# Side-chain swaps in an antibody Fv against a PepSY-like protein

The target is a putative beta-lactamase-inhibitor-like PepSY-like domain-containing protein from Chitinophagaceae.

Target sequence: MKMLMLLAVLLTGSAALAQDVPASQVPASITKAFRAKFPRTTGLDWEKKGNLYEADFDVNMVDHKALFDETGKLVAFKRDIRNADLPAAVKKTIQADYKDYRIDDVQRLERNGEVYYQVELDGKPGDQKLVFTKDGKVDSTQQYW

Starting heavy (HC) and light (LC) chains, each numbered sequentially: VH: QVQLVQSGAEVKKPGSSVKVSCKASGGDFIYYVISWVRQAPGQGLEWMGSIIVIEDTTNYAQKFQGRVTITADESTSTAYMELSSLRSEDTAVYYCARLTRRRFDHWGQGTLVTVSS VL: DIQMTQSPSSVSASVGDRVTITCRASQGISKYLNWYQQKPGKAPKLLIYAAKSLQSGVPSRFSGSGSGTDFTLTISSLQPEDFATYYCQQSYSDFTFGQGTKVEIK

Computed backbone of the complex, before any changes:
């Protein structure tokens, strides 16, 4: 119970406001790291979220987001994926536990070297925003991004 | 902060060409996809084509294929649209817009092109 | 080509009214539907992207819904500044706009 506070801080769920940042105000260490990791992108915009910098961008028409710390370390990134790209274990859990829901949005999330799957489900009594491990378990300690 | 500023209004004769400029600021132009959308008087919006600046590749709507040329000059952060063989039906406001993550999130102020004899 | 059909073509409404505009695609376009507002003499302004996501700086009285072929823009309580023409636009393949819906304050 008590140890999960650190993980939530590292996940940096958006505070109430994110601030748009002109490209000229993004530290050079971050822009260099971004270019090295994501060399052919379009639609690049930056936001500052606390001490983190979020890049929003496209690769081959696929929406991506990446989070960098002040030193230029990539701490998380995510991209849209197709429903068919979900691991079989994740699809099995959705079919078993959320059978009256429809998949509305799916993303692959990499956070601190670990892979997760974010799924938005539309249904009753309200939409569900879930983070799954690759083994199909819902991880309620991971903040939906 | 992202801004797109277009060249001024033009009056053209049928059969001539027009070249409209779109100067970008507030972002890193090499990452832009610049699109051109027109609106004839009292009519809706019509996409004409786009340029992916980093790749220097264009996509044109079929209706305009062969008449429209879209270019970009990275050194001046400026995109251009040239429409040839003008007719009176080409009278419209021409907008540049940035295409980002499947949407037109920033628009220029528009350029009125009037084609009359 | 994916054709976008808006309904109604115009609506006359009073301040405070709930206004609903629909948009139908000629084929499935998933969530890839945007809404724009255009005031006379001005460039279009993005309101809603990906069917239901609110663009930054857009008032919360605007909302979007739908997926597949049928989409709706709702203004929950019409304000005087909402007098404008509204366009849907698909971004699934190429970019096509609906013909527009003019909202008149009356």
């Amino acid at each position: 119970m008590k140890m999960l506070m650190l993980l939530a801080v590292l996940l940096t769920g958006s505070a109430a406001l994110a601030q748009d940042v002109p490209a000229s105000q993004v530290p050079a260490s971050i822009t260099k790291a971004f270019r090295a990791k994501f060399p052919r992108t379009t639609g690049l915009d930056w936001e500052k979220k606390g001490n983190l910098y979020e890049a929003d961008f496209d690769v081959n028409m696929v929406d991506h987001k990446a989070l960098f710390d002040e030193t230029g370390k990539l701490v998380a990134f995510k991209r849209d994926i197709r429903n068919a790209d979900l691991p079989a274990a994740v699809k099995k859990t959705i079919q078993a536990d959320y059978k009256d829901y429809r998949i509305d949005d799916v993303q692959r999330l990499e956070r601190n070297g670990e892979v997760y799957y974010q799924v938005e489900l539309d249904g009753k009594p309200g939409d569900q925003k879930l983070v799954f491990t690759k083994d199909g378990k819902v991880d309620s300690t991971q903040q939906y991004w | 902060q992202v801004q797109l500023v277009q060249s001024g209004a033009e009056v053209k004769k049928p059969g001539s060409s027009v070249k409209v400029s779109c100067k970008a600021s507030g972002g890193d132009f090499i990452y832009y996809v610049i699109s051109w959308v027109r609106q004839a008087p009292g009519q809706g919006l019509e996409w004409m084509g786009s340029i992916i600046v980093i790749e220097d590749t264009t996509n044109y709507a079929q209706k305009f294929q062969g008449r429209v040329t879209i270019t970009a000059d990275e050194s001046t952060s400026t995109a251009y649209m040239e429409l040839s063989s003008l007719r009176s039906e080409d009278t419209a406001v021409y907008y540049c817009a940035r295409l980002t993550r499947r949407r037109f999130d920033h628009w220029g102020q528009g350029t009125l092109v009037t084609v009359s004899s | 080509d994916i054709q976008m059909t808006q309904s109604p073509s115009s609506v006359s409404a009073s301040v405070g009214d709930r206004v609903t505009i629909t948009c139908r695609a000629s084929q499935g376009i998933s969530k890839y539907l945007n809404w724009y507002q255009q005031k006379p003499g001005k460039a279009p302004k993005l309101l809603i992207y990906a069917a239901k996501s609110l663009q930054s700086g857009v008032p919360s009285r605007f909302s979007g819904s739908g997926s597949g072929t049928d989409f709706t823009l709702t203004i929950s309580s019409l304000q005087p500044e909402d007098f404008a023409t509204y366009y849907c636009q698909q971004s699934y393949s190429d970019f096509t706009f609906g013909q527009g819906t003019k909202v008149e304050i009356k």

All structures and binding effects described here are computed, not measured.

## Heavy-chain loops facing target residues 35–63

The first candidate carries HC R101Q. In CDR-H3, the arginine forms a salt bridge with target Asp45, hydrogen-bonds to the Gly43 and Asp56 backbones, and lies against Asp56–Asp58 and Asp63. Owing to this swap, the predicted complex weakens sharply. No reliable pose emerges, but glutamine probably lacks the charge and reach that this acidic surface favors.

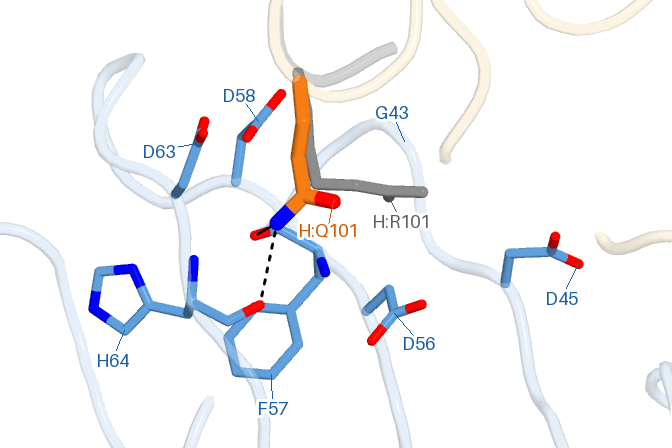
HC R101Q (old side chain gray, new orange) beside target Gly43, Asp45, Asp56 and Asp58 (blue). Throughout, dashed lines are the polar contacts of just the one model drawn; the text goes by what most predictions agree on, which may be fewer bonds.

HC Y31P replaces a CDR-H1 tyrosine that hydrogen-bonds to target Arg35, touches Leu44 and pairs backbones with Gly43. Against the working design, still the starting sequence, the computed outcome is a large loss. The pose is uncertain; proline, lacking an amide hydrogen, may disrupt the backbone pairing or distort the loop.

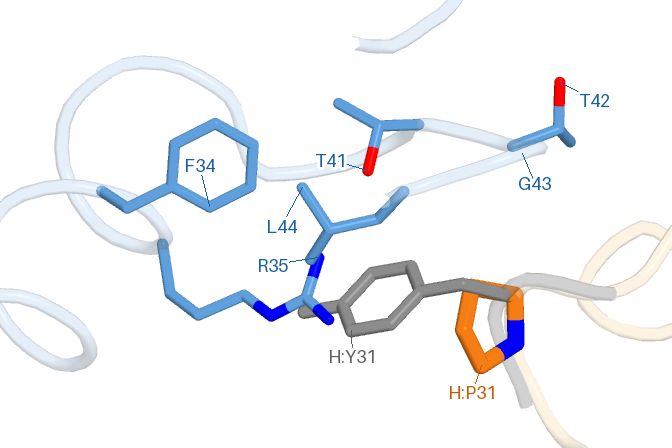
HC Y31P with target Arg35, Gly43 and Leu44.

HC E55K reverses the charge of a CDR-H2 residue that grazes target Arg40. Once it is introduced, the modelled interaction weakens. The binder cannot be placed reliably, though repulsion between lysine and target Arg40 is a plausible cause.

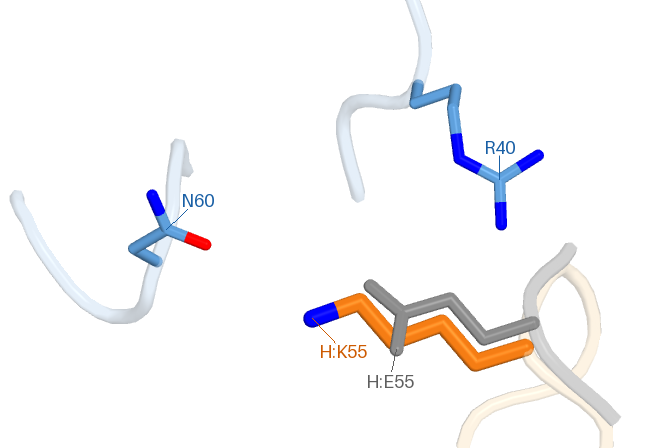
HC E55K with target Arg40 and Asn60.

HC R98H alters a CDR-H3 arginine that forms a salt bridge with target Asp45. With this swap, the predicted complex weakens. Its geometry is unresolved, but the shorter, mostly neutral histidine is unlikely to keep that bridge.

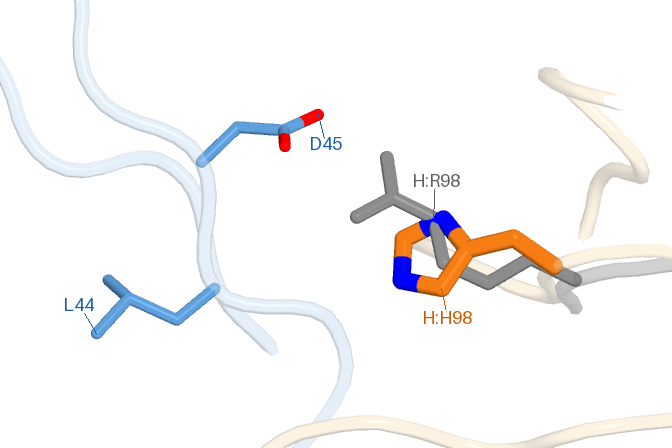
HC R98H with target Leu44 and Asp45.

HC T100Y enlarges a CDR-H3 residue resting on target Gly43. The computed outcome is a loss relative to the working design. No dependable pose results, perhaps because a ring does not fit so near the target backbone.

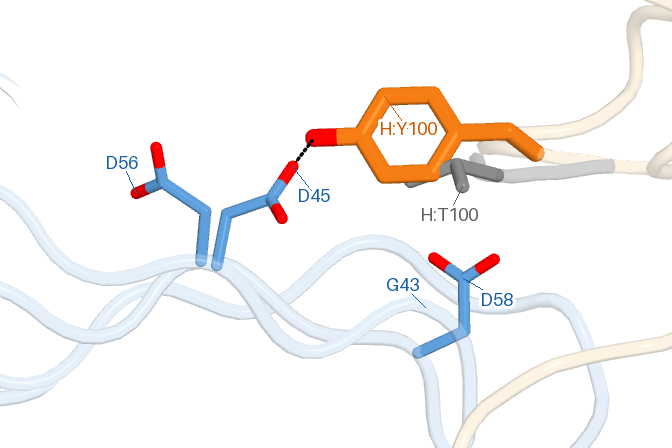
HC T100Y with target Gly43, Asp45, Asp56 and Asp58.

HC I54P changes a CDR-H2 isoleucine that skims the target's Pro39–Thr42 loop. Once proline is in place, the modelled interaction strengthens, and this candidate becomes the working design. Proline settles against target Thr42, while HC Arg101 loses contact with target Phe57. The ring may hold CDR-H2 in a suitable shape.

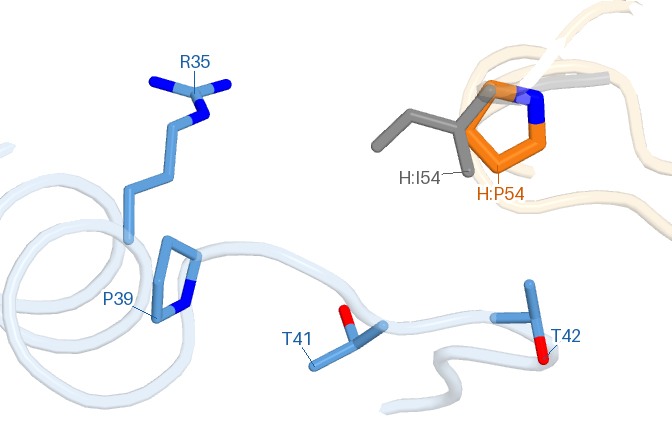
HC I54P with target Pro39, Thr41 and Thr42.

The next candidate combines HC Y31N and V33A in CDR-H1, where the tyrosine contacts target Arg35, Gly43 and Leu44, and the valine contacts Thr42. Owing to the pair, the predicted complex strengthens, and both swaps are kept. HC Asn31 retains only the backbone bond to target Gly43, and HC Ala33 just reaches target Thr42. The binder shifts, bringing HC Ile52 and Leu99 onto target Met61. Target Asp45 loses its salt bridge with HC Arg98 but also escapes the nearby like charge of HC Asp105. Smaller side chains may permit this reseating, although neither swap can be credited alone.

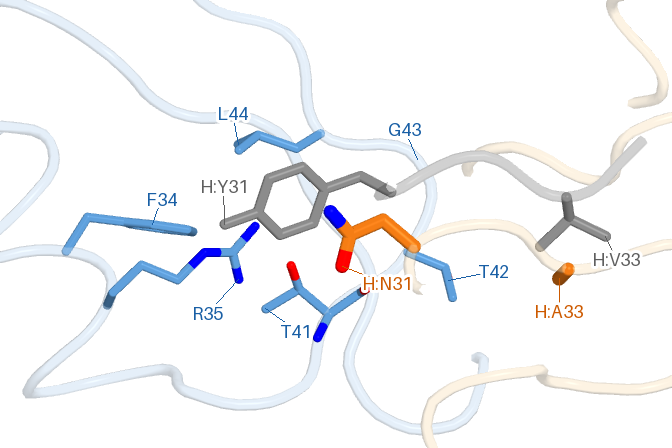
HC Y31N and V33A with target Arg35, Thr42, Gly43 and Leu44.

## Around target Asp80 and Met61

LC Y32K replaces a CDR-L1 tyrosine hydrogen-bonded to target Asp105. The computed outcome is a gain, and the swap joins the working design. Lysine forms a salt bridge with target Asp80. HC Arg102 gives up bridges to target Asp63 and Asp80 and bonds to the Met61 backbone, while HC Asn59 also meets that methionine. A positive charge probably suits these acidic strands, though the rearrangement may contribute.

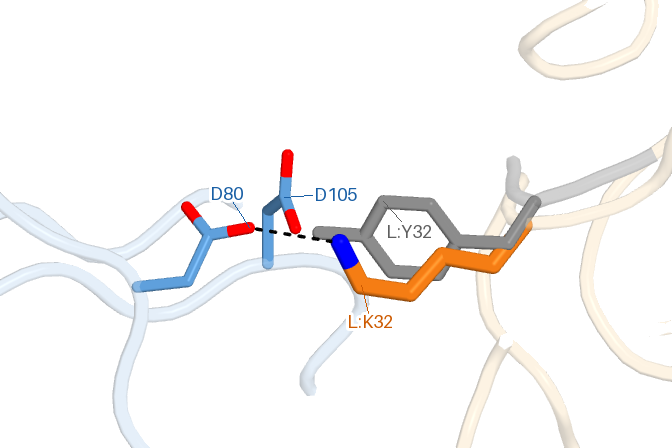
LC Y32K with target Asp80 and Asp105.

LC F95W enlarges a CDR-L3 ring lying against target Met61. Once it is introduced, the modelled interaction persists about unaltered, so phenylalanine stays. Tryptophan makes the same contact, suggesting that the smaller ring suffices.

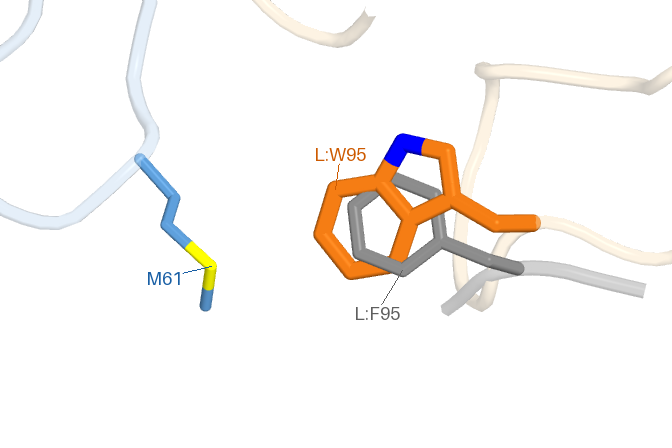
LC F95W with target Met61.

## CDR1 contacts at target Thr42 and Asp104

HC A33F and LC S30R arrive together. The alanine now rests on target Thr42, while the CDR-L1 serine hydrogen-bonds to both the backbone and side chain of target Asp104. Owing to these swaps, the predicted complex weakens greatly and has no trustworthy pose. Either larger side chain might crowd the interface, but their effects cannot be separated.

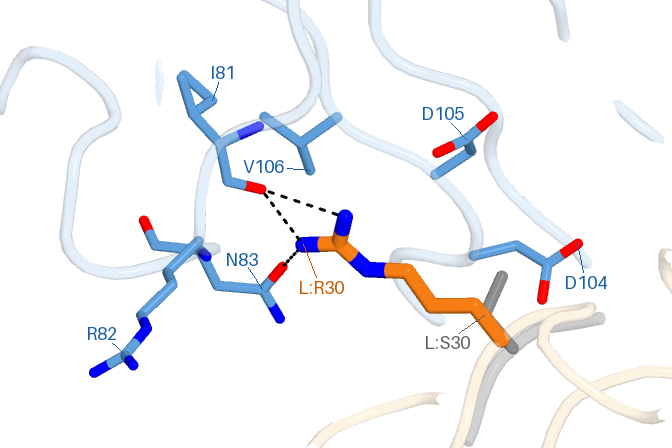
LC S30R with target Arg82, Asn83, Asp104 and Asp105.

LC S30Y alone replaces that serine beside target Asp104. Compared with the working design, the computed outcome is a loss. Tyrosine bonds to the target's Asn83 backbone and touches Ile103 and Asp104, and LC Lys31 gains a salt bridge with target Asp105. These additions apparently fail to offset the serine's lost hydrogen bonds and reduced HC packing at target Met61 and Asp45.

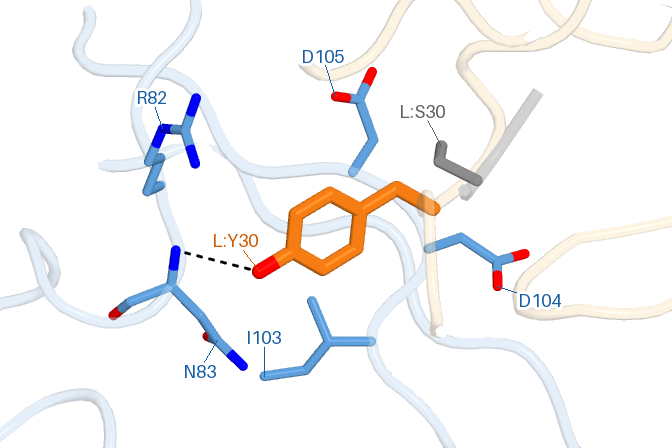
LC S30Y with target Asn83, Ile103 and Asp104.

LC S30N exchanges the same Asp104-facing serine for a small amide. Once it is introduced, the modelled interaction strengthens, and the swap is carried forward. Asparagine hydrogen-bonds to target Asn83 while staying against Asp104. LC Lys31 now pairs backbones with target Asp104, and LC Lys32 adds a salt bridge to target Asp105. A compact polar residue seems to help seat the whole loop.

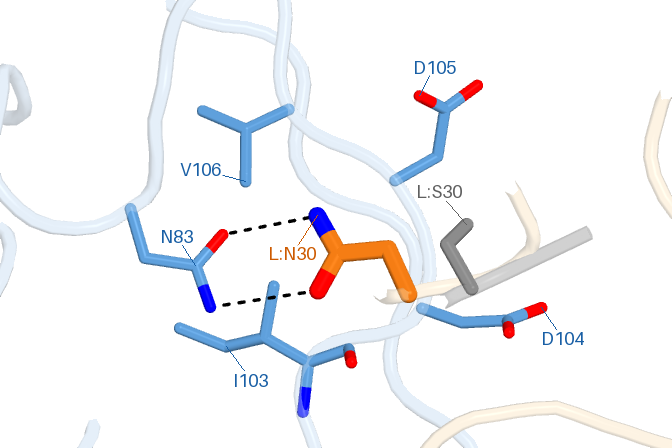
LC S30N with target Asn83, Asp104 and Asp105.

## Target loops at Arg82–Asn83 and Arg40

LC S93T adds a methyl group to a CDR-L3 residue with no lasting target contact. With this swap, the predicted complex stays much as before, and serine is retained. Threonine only brushes target Arg82, probably too lightly to matter.

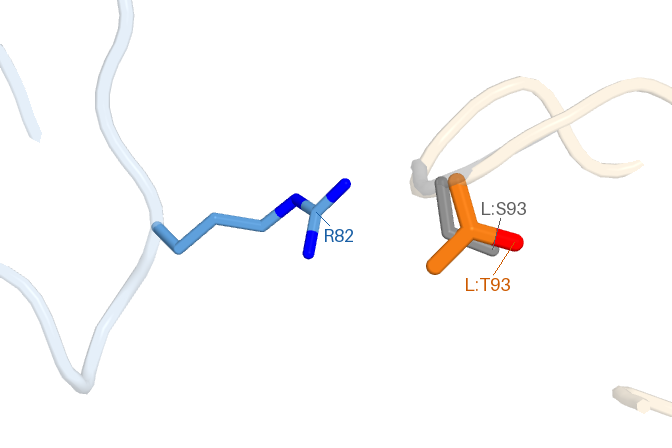
LC S93T with target Arg82.

HC P54I restores isoleucine where proline now touches target Arg40 and Thr42. The computed outcome is a wash, so the working design keeps proline. Isoleucine contacts target Arg40 and bonds to it through its own backbone, while HC Ala33 loses target Thr42. Proline's earlier advantage may therefore depend on the surrounding sequence and pose.

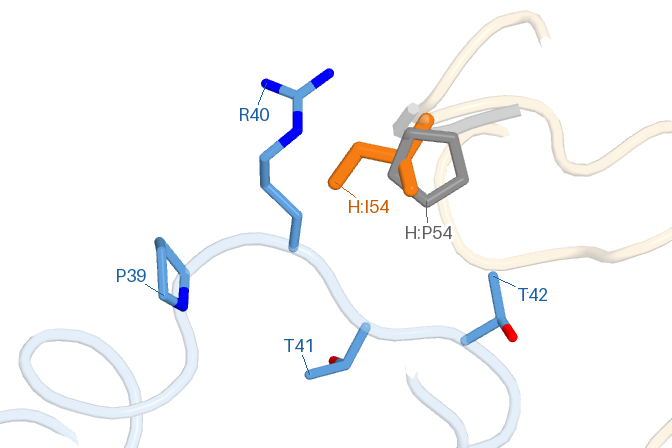
HC P54I with target Arg40 and Thr42.

LC Y92R replaces a CDR-L3 tyrosine hydrogen-bonded to the target's Asn83 backbone. Once arginine is introduced, the modelled interaction weakens severely. It scarcely reaches Asn83, and LC Asn30 and Lys31 lose their hydrogen bonds to target Asn83 and Asp104. Tyrosine likely braces CDR-L1, and target Arg82 may also repel the new charge.

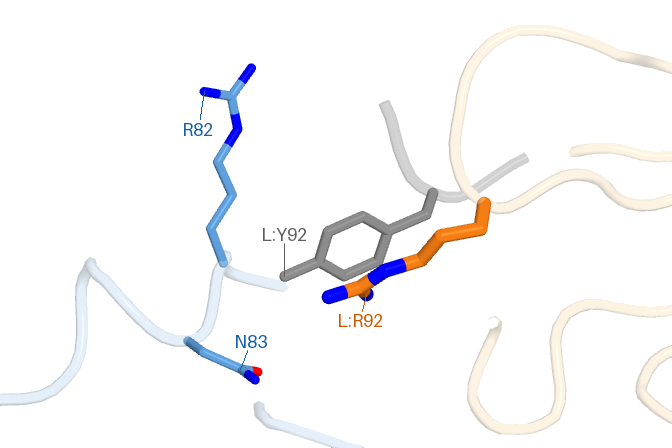
LC Y92R with target Arg82 and Asn83.

LC N30L puts a similarly sized nonpolar residue where asparagine bonds to target Asn83 and touches Asp104. Owing to this swap, the predicted complex weakens. Leucine lies against target Ile103 and Asp104 without the hydrogen bond, and LC Ser67 loses its bond to target Asp122. Polarity, as well as size, appears to matter here.

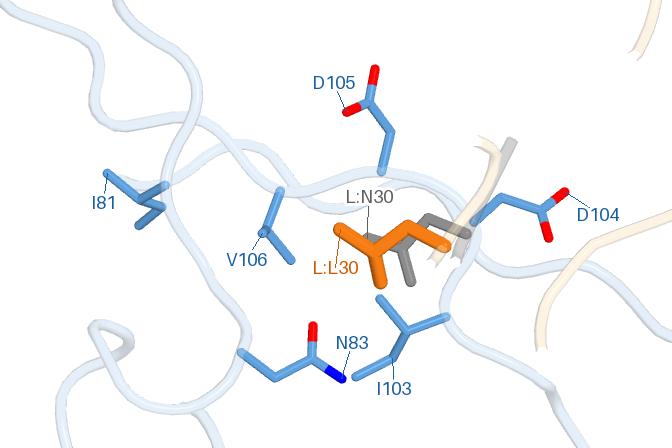
LC N30L with target Asn83, Ile103 and Asp104.

## The complete interface

The best design carries HC Y31N, V33A and I54P with LC S30N and Y32K. It is predicted to bind far better than the start, with a confidently modelled interface.

Final sequences: VH: QVQLVQSGAEVKKPGSSVKVSCKASGGDFINYAISWVRQAPGQGLEWMGSIIVPEDTTNYAQKFQGRVTITADESTSTAYMELSSLRSEDTAVYYCARLTRRRFDHWGQGTLVTVSS VL: DIQMTQSPSSVSASVGDRVTITCRASQGINKKLNWYQQKPGKAPKLLIYAAKSLQSGVPSRFSGSGSGTDFTLTISSLQPEDFATYYCQQSYSDFTFGQGTKVEIK

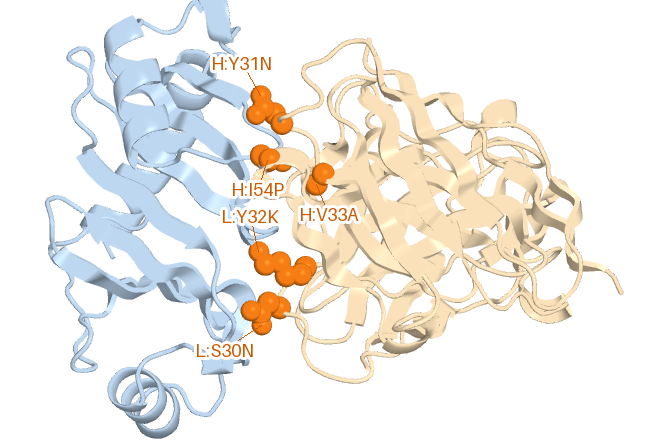
The final complex, with the target pale blue, the binder pale orange and changed side chains as orange spheres.

The predictions favor positive side chains facing the target's acidic strands: HC Arg101 at target Asp45, LC Lys31 at target Glu120, and LC Lys32 at target Asp80 and Asp105. Target Arg40 instead suits an acidic partner, HC Glu55. Around target Asn83, they favor hydrogen bonds from a compact amide at LC 30 and tyrosine at LC 92. Target Met61 takes nonpolar packing from HC Ile52, HC Leu99 and either phenylalanine or tryptophan at LC 95. Along the target's Arg40–Leu44 loop, HC Asn31 and Ala33 are favored as a pair, and HC 54 then accepts proline or isoleucine.

The predictions disfavor removing the charge at HC 101 or, in the starting pose, HC 98. They also disfavor proline at HC 31, positive charge at HC 55 or LC 92, a bulky ring at HC 100, and aromatic or nonpolar residues at LC 30.